# Fitting a nanobody to a fungal rhodanese domain

A protein surface that mixes small hydrophobic side chains with charged ones poses two problems at once: a binder must cover the nonpolar patches without stripping water from polar groups it cannot pair with. The site here, on a rhodanese domain-containing protein from Dothideomycetes, spreads such a mixture across helix, strands and loops. None of these binders was made or assayed, so all structures and binding effects are computed predictions.

Target sequence: MPQLSSRSTLPQSRCPSAQTTSPASITREALLRVLKYEDAPAKTHLLIDVRRTDHEGGTIHSSLNLPAQTFYHSRSTLARLCSAAKVAVVVFYCGSSRGRGPRCACWFADYLADHDIDGTQSVVLEGGVKGWVRAGREYIEFMEGFEGGKWEEQEEGGVVKGN

Starting nanobody: QVQLVESGGGSVQAGGSLRLSCVASGDTLSLMNMGWFRQAPGKEREGVAALNLILGTTYYADSVKGRFTVSLDNAKNTVYLQMNSLKPEDTALYYCAATNKLNGMILRVDEVNYWGQGTQVTVSA

Here is the predicted structure of the unmutated complex.
Amino acid sequence: MPQLSSRSTLPQSRCPSAQTTSPASITREALLRVLKYEDAPAKTHLLIDVRRTDHEGGTIHSSLNLPAQTFYHSRSTLARLCSAAKVAVVVFYCGSSRGRGPRCACWFADYLADHDIDGTQSVVLEGGVKGWVRAGREYIEFMEGFEGGKWEEQEEGGVVKGN
Amino acid sequence: QVQLVESGGGSVQAGGSLRLSCVASGDTLSLMNMGWFRQAPGKEREGVAALNLILGTTYYADSVKGRFTVSLDNAKNTVYLQMNSLKPEDTALYYCAATNKLNGMILRVDEVNYWGQGTQVTVSA
Repeated sequence: MPQLSSRSTLPQSRCPSAQTTSPASITREALLRVLKYEDAPAKTHLLIDVRRTDHEGGTIHSSLNLPAQTFYHSRSTLARLCSAAKVAVVVFYCGSSRGRGPRCACWFADYLADHDIDGTQSVVLEGGVKGWVRAGREYIEFMEGFEGGKWEEQEEGGVVKGN
Repeated sequence: QVQLVESGGGSVQAGGSLRLSCVASGDTLSLMNMGWFRQAPGKEREGVAALNLILGTTYYADSVKGRFTVSLDNAKNTVYLQMNSLKPEDTALYYCAATNKLNGMILRVDEVNYWGQGTQVTVSA
């Protein structure tokens, strides 16, 4: 049983060093194509919203909310479920995908590599959910619980939120 | 419906190069993976190289790693197979293949939804 470092048992501001220096990414256009056209009964994509549990303004279709603060310790369970369900890609996102999203994607990618798990790829959604909403109606139609007012409040503040 | 049309096959001496092309038409947005299989006489069809159209990931059979490169021209819906350092053992009928399955990163014959007609590659000693 590999020994966990003391830093891996706490919420961390940095990922442990590994082969992956930045996560692979997926564009919103590519993800939209998957959401529109992958055969629904054999869905092999999974989205992970790493924002806090309030899901401000809605989530992208087919998301699980696994907050970044506690995600690190869920890596093994997620990998086991993805292997059993033959998930091809796990897409992490937060508000802007500049902080917690990439960090969680790196953590999961490292786990997959360290355990020789093929067939599942860990990526981050470029631009996060804020970029998704800003891309317009076509993208918003693939959201659950969309609340336009929440996004208007964030834009009036002039600061990217959702980390 | 998707149609796949290969081109670029031919004869070449060992050590030579060829580039195969596969043009996809029809409902191409539904395609998640494209790739190449080959079948030598008396042998089963085997996967050669594959490209995930969504993630950009490539996969290669061990026998061709370092010699073959798969690539995409997204604007032309065309997948290429650049074959360098060809050996007589590479002689086969090469098929373009495509699948609607996102998790088809290693194309298996039973996962393929669409096949091309095949293009012959002959490598002489």

Numbering is sequential along each chain and follows no antibody scheme. Residues belong to the binder unless identified as the target's.

At the start, the backbones of T28, L29 and L31 in CDR1 hydrogen-bond to target R33, while M32 rests against target V34, Y37 and E38. In CDR2, I54 meets the same helix, and L55 and T57 reach the target's strands. CDR3 contributes L102 and N103, both beside target A88.

## Round 1: L55R/N103L

The L55R/N103L variant is predicted to be far less able to bind than the starting design. L55 lies against target V89 and Q121, and N103 hydrogen-bonds to the backbone of target K86. The variant cannot be placed reliably, but arginine would bring charge to a valine contact, and a leucine side chain cannot form hydrogen bonds. Either could hurt, and neither is kept.

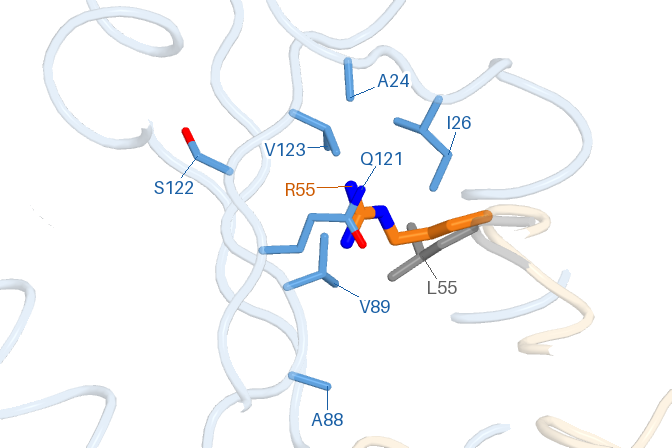
L55R overlaid on the earlier pose near target I26, V89, Q121 and V123, with the old side chain gray, the new one orange and target residues blue. Throughout, dashed lines are the polar contacts of just the one model drawn; only those that persist from model to model count as bonds in the text.

## Round 2: M32N/L53E/L102F

The expected effect of M32N/L53E/L102F is much weaker binding, so the starting design stays. M32 and L102 both cover target V34 and E38, whereas L53 only grazes target R33. No dependable pose emerges. Asparagine may supply too little nonpolar surface, or phenylalanine too much bulk, but the three effects cannot be separated.

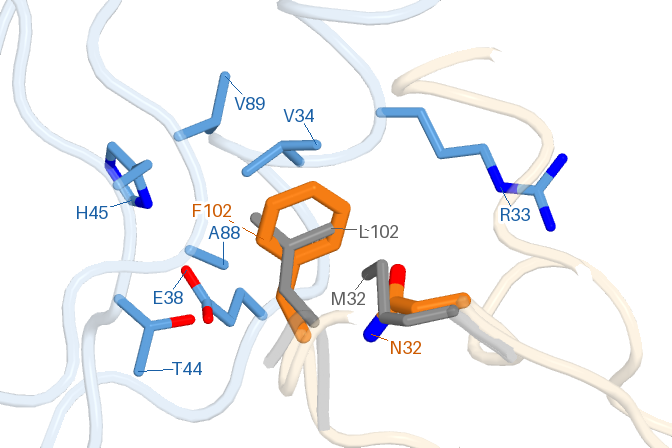
L102F and M32N overlaid on the earlier pose, with target V34, E38 and A88.

## Round 3: L29I/L31Q/N103D

In the model, L29I/L31Q/N103D shows sharply reduced binding and is dropped. L29 and L31 hold target R33 through their backbones, which new side chains could shift. Aspartate also lacks the amide with which N103 probably donates its hydrogen bond to target K86. These remain guesses, since the variant's placement is uncertain.

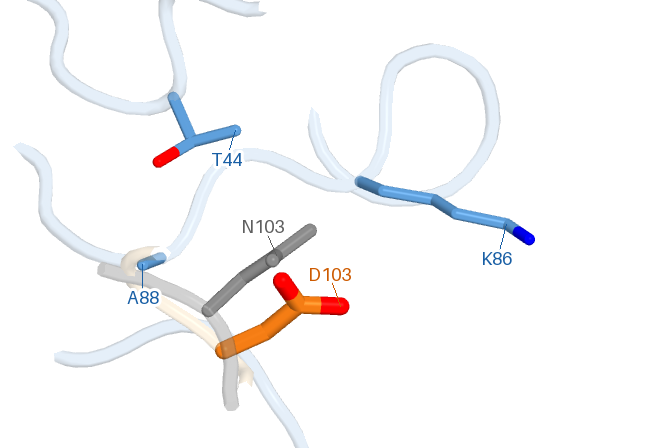
N103D overlaid on the earlier pose, with target T44, K86 and A88.

## Round 4: T28Y

T28Y is predicted to leave the nanobody far less able to bind, and is rejected. T28 contacts target R33 through its backbone, yet replacing this side chain alone leaves no trustworthy pose. Perhaps the large ring crowds the interface or reshapes CDR1. A backbone contact does not make a position free to vary.

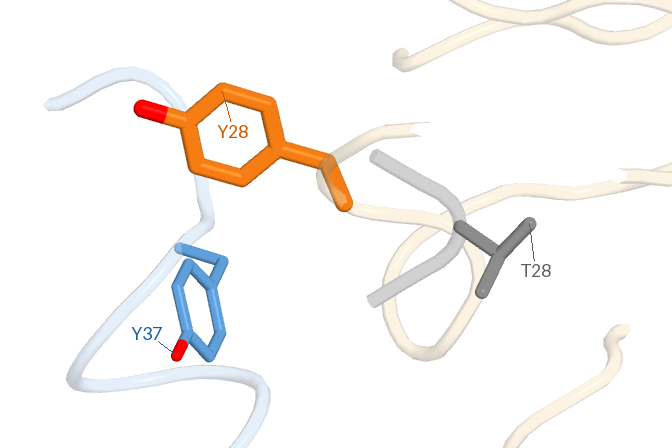
T28Y overlaid on the earlier pose, beside target Y37.

## Round 5: N103I/M105R

The computed effect of N103I/M105R is stronger binding, making this the best design so far. I103 gives up asparagine's contacts with target T44 and K86 and only brushes target A88. R105 finds no lasting partner, where methionine skimmed target G119.

The gains appear at L102, which adds a backbone hydrogen bond to target T44 and contact with target V89. The pair may therefore help indirectly, by letting CDR3 settle differently.

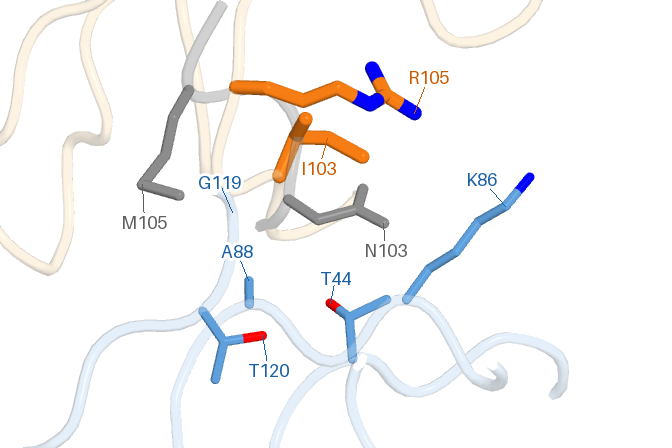
N103I and M105R, with target T44, K86, A88 and G119.

## Round 6: L102N

L102N shows greatly reduced predicted binding and is discarded. In the best design so far, L102 sits against target A88 and V89 while its backbone bonds to target E38 and T44. The variant has no reliable pose. Asparagine is not much smaller than leucine but is polar, which suggests that this spot needs a hydrophobic side chain.

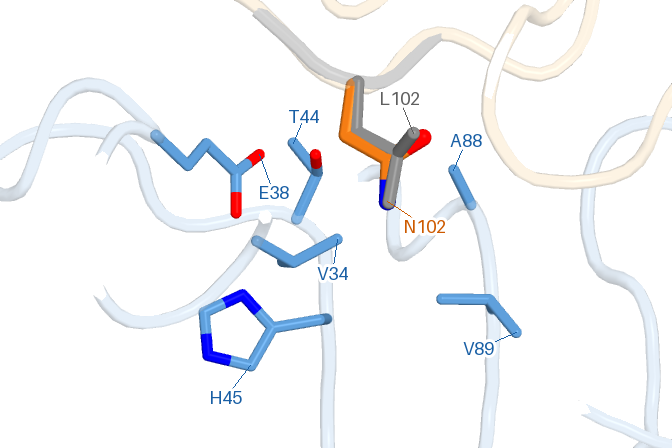
L102N overlaid on the earlier pose, with target E38, T44, A88 and V89.

## Round 7: L29V/L53F/I103T

The L29V/L53F/I103T variant is expected to be much less able to bind, and is set aside. V29 keeps the backbone bond to target R33 and contact with target Y37, but no longer packs against that arginine. Positions 53 and 103 stay marginal, near target R33 and A88 respectively. These small changes do not explain so large a loss.

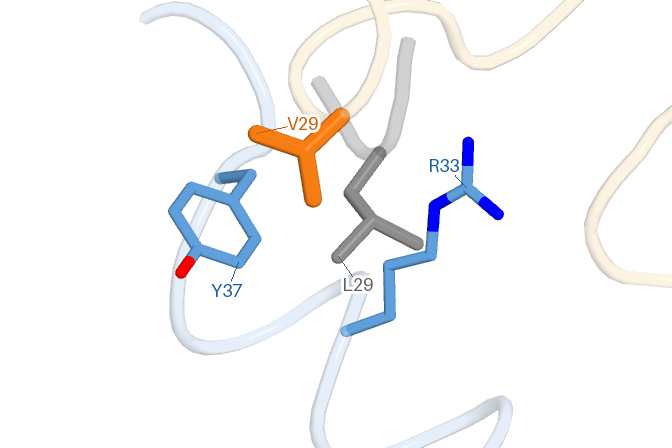
L29V, with target R33 and Y37.

## Round 8: L29P

With L29P, modelled binding gets neither stronger nor weaker, and leucine stays. Like valine, proline retains the backbone bond to target R33 and contact with target Y37 while losing the packing against the arginine. Elsewhere, T57 gains a hydrogen bond to target Q121. The lost packing thus seems dispensable, and is a poor explanation for the previous round.

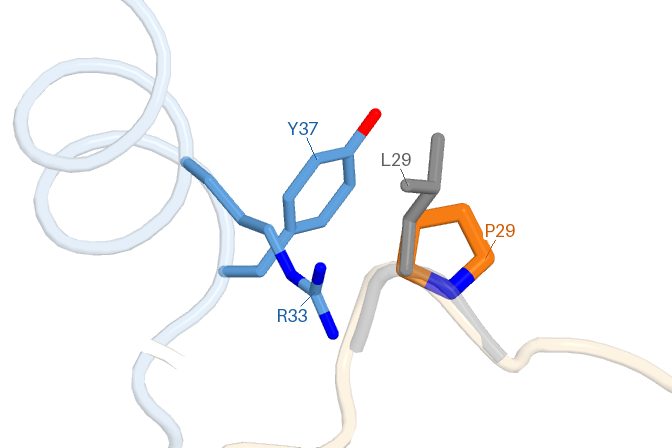
L29P, with target R33 and Y37.

## Round 9: K101R

K101R shows improved binding in the prediction and is carried forward. Lysine only skirts target E38, D39 and A42, whereas arginine settles against target A40. N100 gains a backbone-to-backbone hydrogen bond with target D39 and T57 bonds to target Q121, although L102 loses its packing against target A88 and V89. Since the charge is unchanged, arginine's longer reach and flat guanidinium group may account for the benefit.

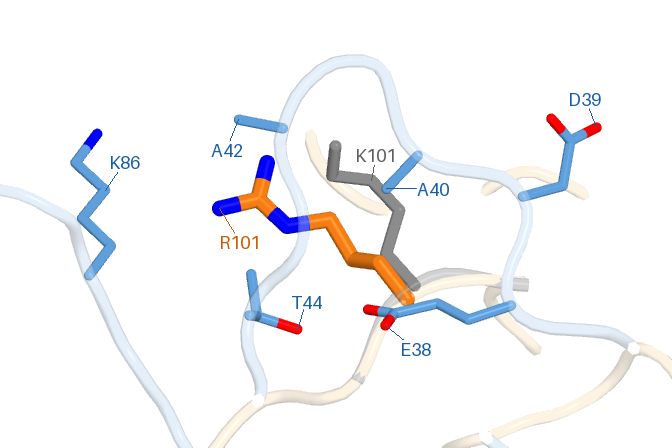
K101R, with target E38, D39, A40 and A42.

## Round 10: N33A/N100T/G104A

N33A/N100T/G104A is predicted to leave the nanobody better able to bind, and becomes the best design so far. G104 hardly reaches target A88 and G119, but alanine fits against both, plus target T120 and Q121. Position 33 has no stable target contact before or after, and T100 loses the backbone bond to target D39.

L55 now reaches target V123, and L102 lies against target T44 and H45. In exchange, L55 and T57 let go of target Q121, and L29 stops packing against target R33. A methyl group filling a small gap at 104 is a plausible cause of the gain, though no variant isolates it.

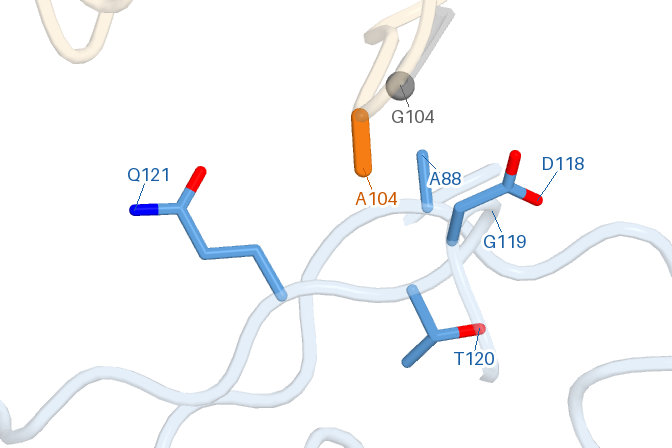
G104A, with target A88, G119, T120 and Q121.

## Round 11: I54P/Y59F

The expected effect of I54P/Y59F is little change in binding, so it is not adopted. I54 covers target A30, R33 and V34, of which proline keeps only the valine. F59 lacks the hydroxyl that bonds Y59 to target Q121, and L29 loses its backbone bond to target R33. T57 picks up a bond to target Q121, which may partly compensate.

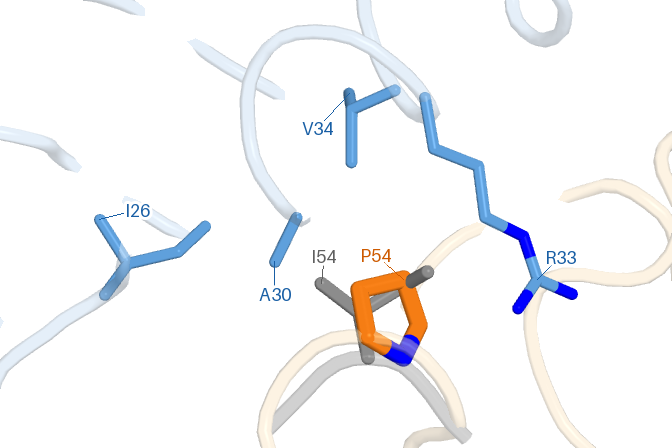
I54P, with target A30, R33 and V34.

## Round 12: L55W/L102M

L55W/L102M shows much poorer computed binding and is rejected. W55 keeps leucine's contacts with target I26, V89 and V123 and adds target Q121. M102 still meets target V34 and V89 and gains a backbone bond to target E38, but stops packing against target T44 and H45. Both replacements are hydrophobic, so shape probably matters at one or both positions.

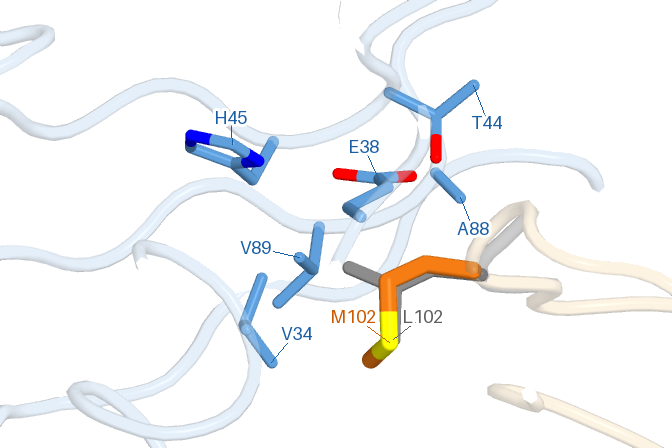
L102M, with target V34, E38, T44, H45 and V89.

## Round 13: T57H/T100K/A104M

The T57H/T100K/A104M variant is predicted to be far less able to bind, and is not kept. Where both threonines made only glancing contact, H57 hydrogen-bonds to target Q121, and K100 forms a salt bridge and a backbone bond with target D39. M104 trades target T120 for target V89.

Despite further gains at L29, R101 and the L102 backbone, L55 loses target V89 and L102 loses target H45. Methionine may be displacing the leucines, and new polar contacts may barely repay the cost of shedding water.

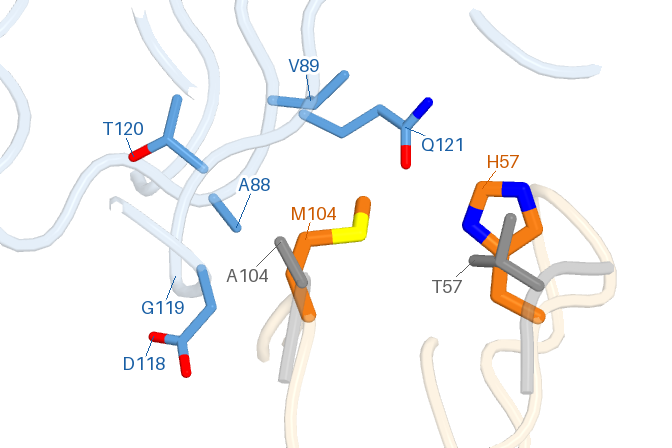
A104M and T57H, with target A88, V89, G119 and Q121.

## Round 14: N52A

With N52A, predicted binding stays about level, and asparagine is retained. Its faint contact with target V89 disappears, while T100 gains contact with target D39 and L55 loses target V123. The N52 side chain appears to contribute little.

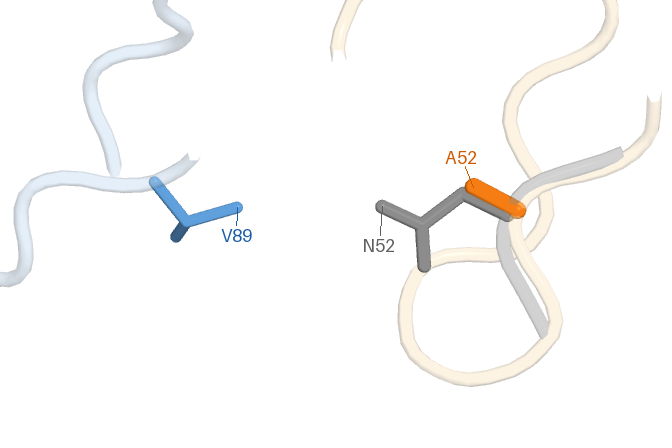
N52A, beside target V89.

## Round 15: A104P

A104P shows a steep fall in modelled binding, so alanine stays. Proline keeps target A88 and G119 but loses target T120 and Q121. As in the variant containing M104, L55 parts from target V89 and L102 from target H45. Proline's ring restricts the backbone and may distort the fit of the surrounding residues.

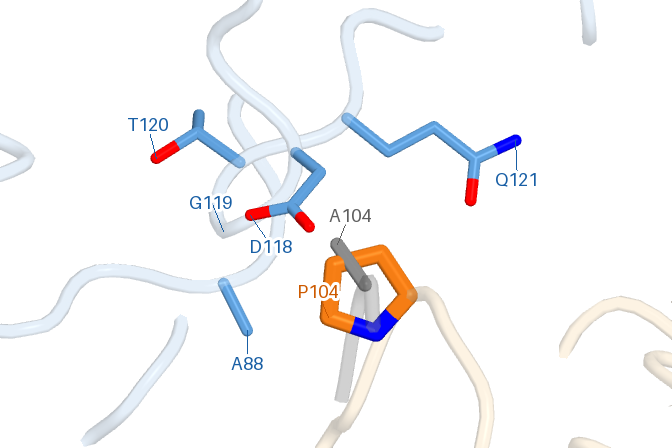
A104P, with target A88, G119, T120 and Q121.

## Round 16: L55M/I103F/R105D

L55M/I103F/R105D is expected to leave the nanobody much less able to bind, and is dropped. M55 holds target I26 but loses target V89 and V123, and position 103 remains peripheral. R105 rested against target G119, whereas D105 grazes target D118, where like charges may repel. New hydrogen bonds from T100 to target D39 apparently cannot offset these changes.

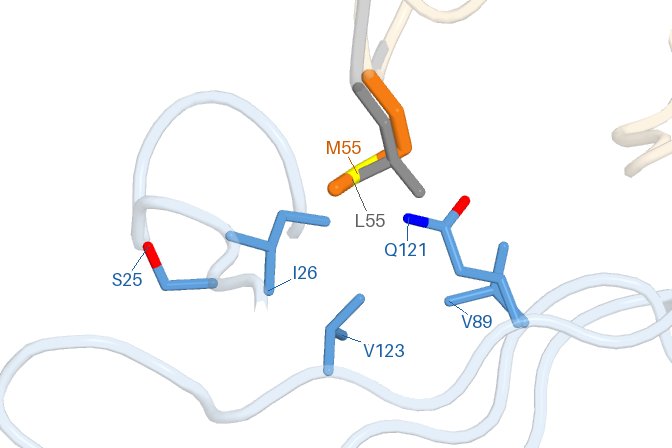
L55M, with target I26, V89 and V123.

## The final design: N33A/N100T/K101R/N103I/G104A/M105R

The best design overall combines the substitutions of rounds 5, 9 and 10. It is predicted to bind far better than the starting nanobody, and its interface is modelled with confidence.

Final sequence: QVQLVESGGGSVQAGGSLRLSCVASGDTLSLMAMGWFRQAPGKEREGVAALNLILGTTYYADSVKGRFTVSLDNAKNTVYLQMNSLKPEDTALYYCAATTRLIARILRVDEVNYWGQGTQVTVSA

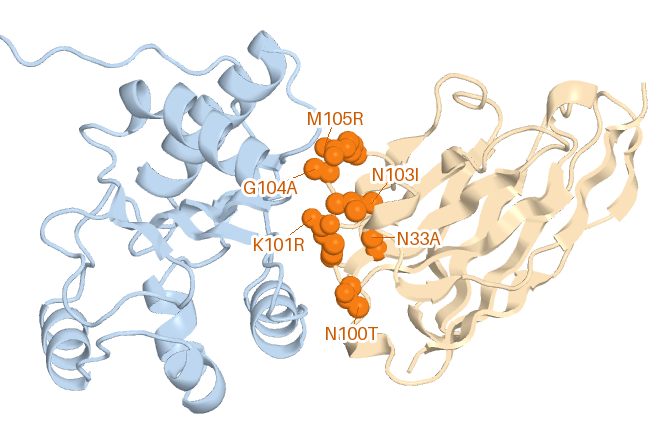
The whole final complex, with the target pale blue, the binder pale orange and side chains that differ from the start as orange spheres.

## What this target wants from a binder

The predictions favor a CDR1 whose backbone holds target R33 at positions 28, 29 and 31, with M32 and I54 covering the helix around target V34. They favor leucine at 55, against target I26, V89 and V123, and at 102, against target V34, T44, H45 and V89. Every variant replacing either leucine fares far worse, although only L102N does so alone.

Elsewhere in CDR3, the models prefer arginine over lysine at 101 and a small alanine at 104, facing target A88 and G119 to Q121. I103 and R105 are supported only as a pair. L29P, N52A and I54P/Y59F appear tolerated without benefit.

The predictions argue against tyrosine at 28, polar asparagine at 102 and proline at 104, and less directly against bulk at 104. Extra hydrogen bonds or a salt bridge to target D39 do not rescue predicted binding in variants that also lose nonpolar packing around target V89.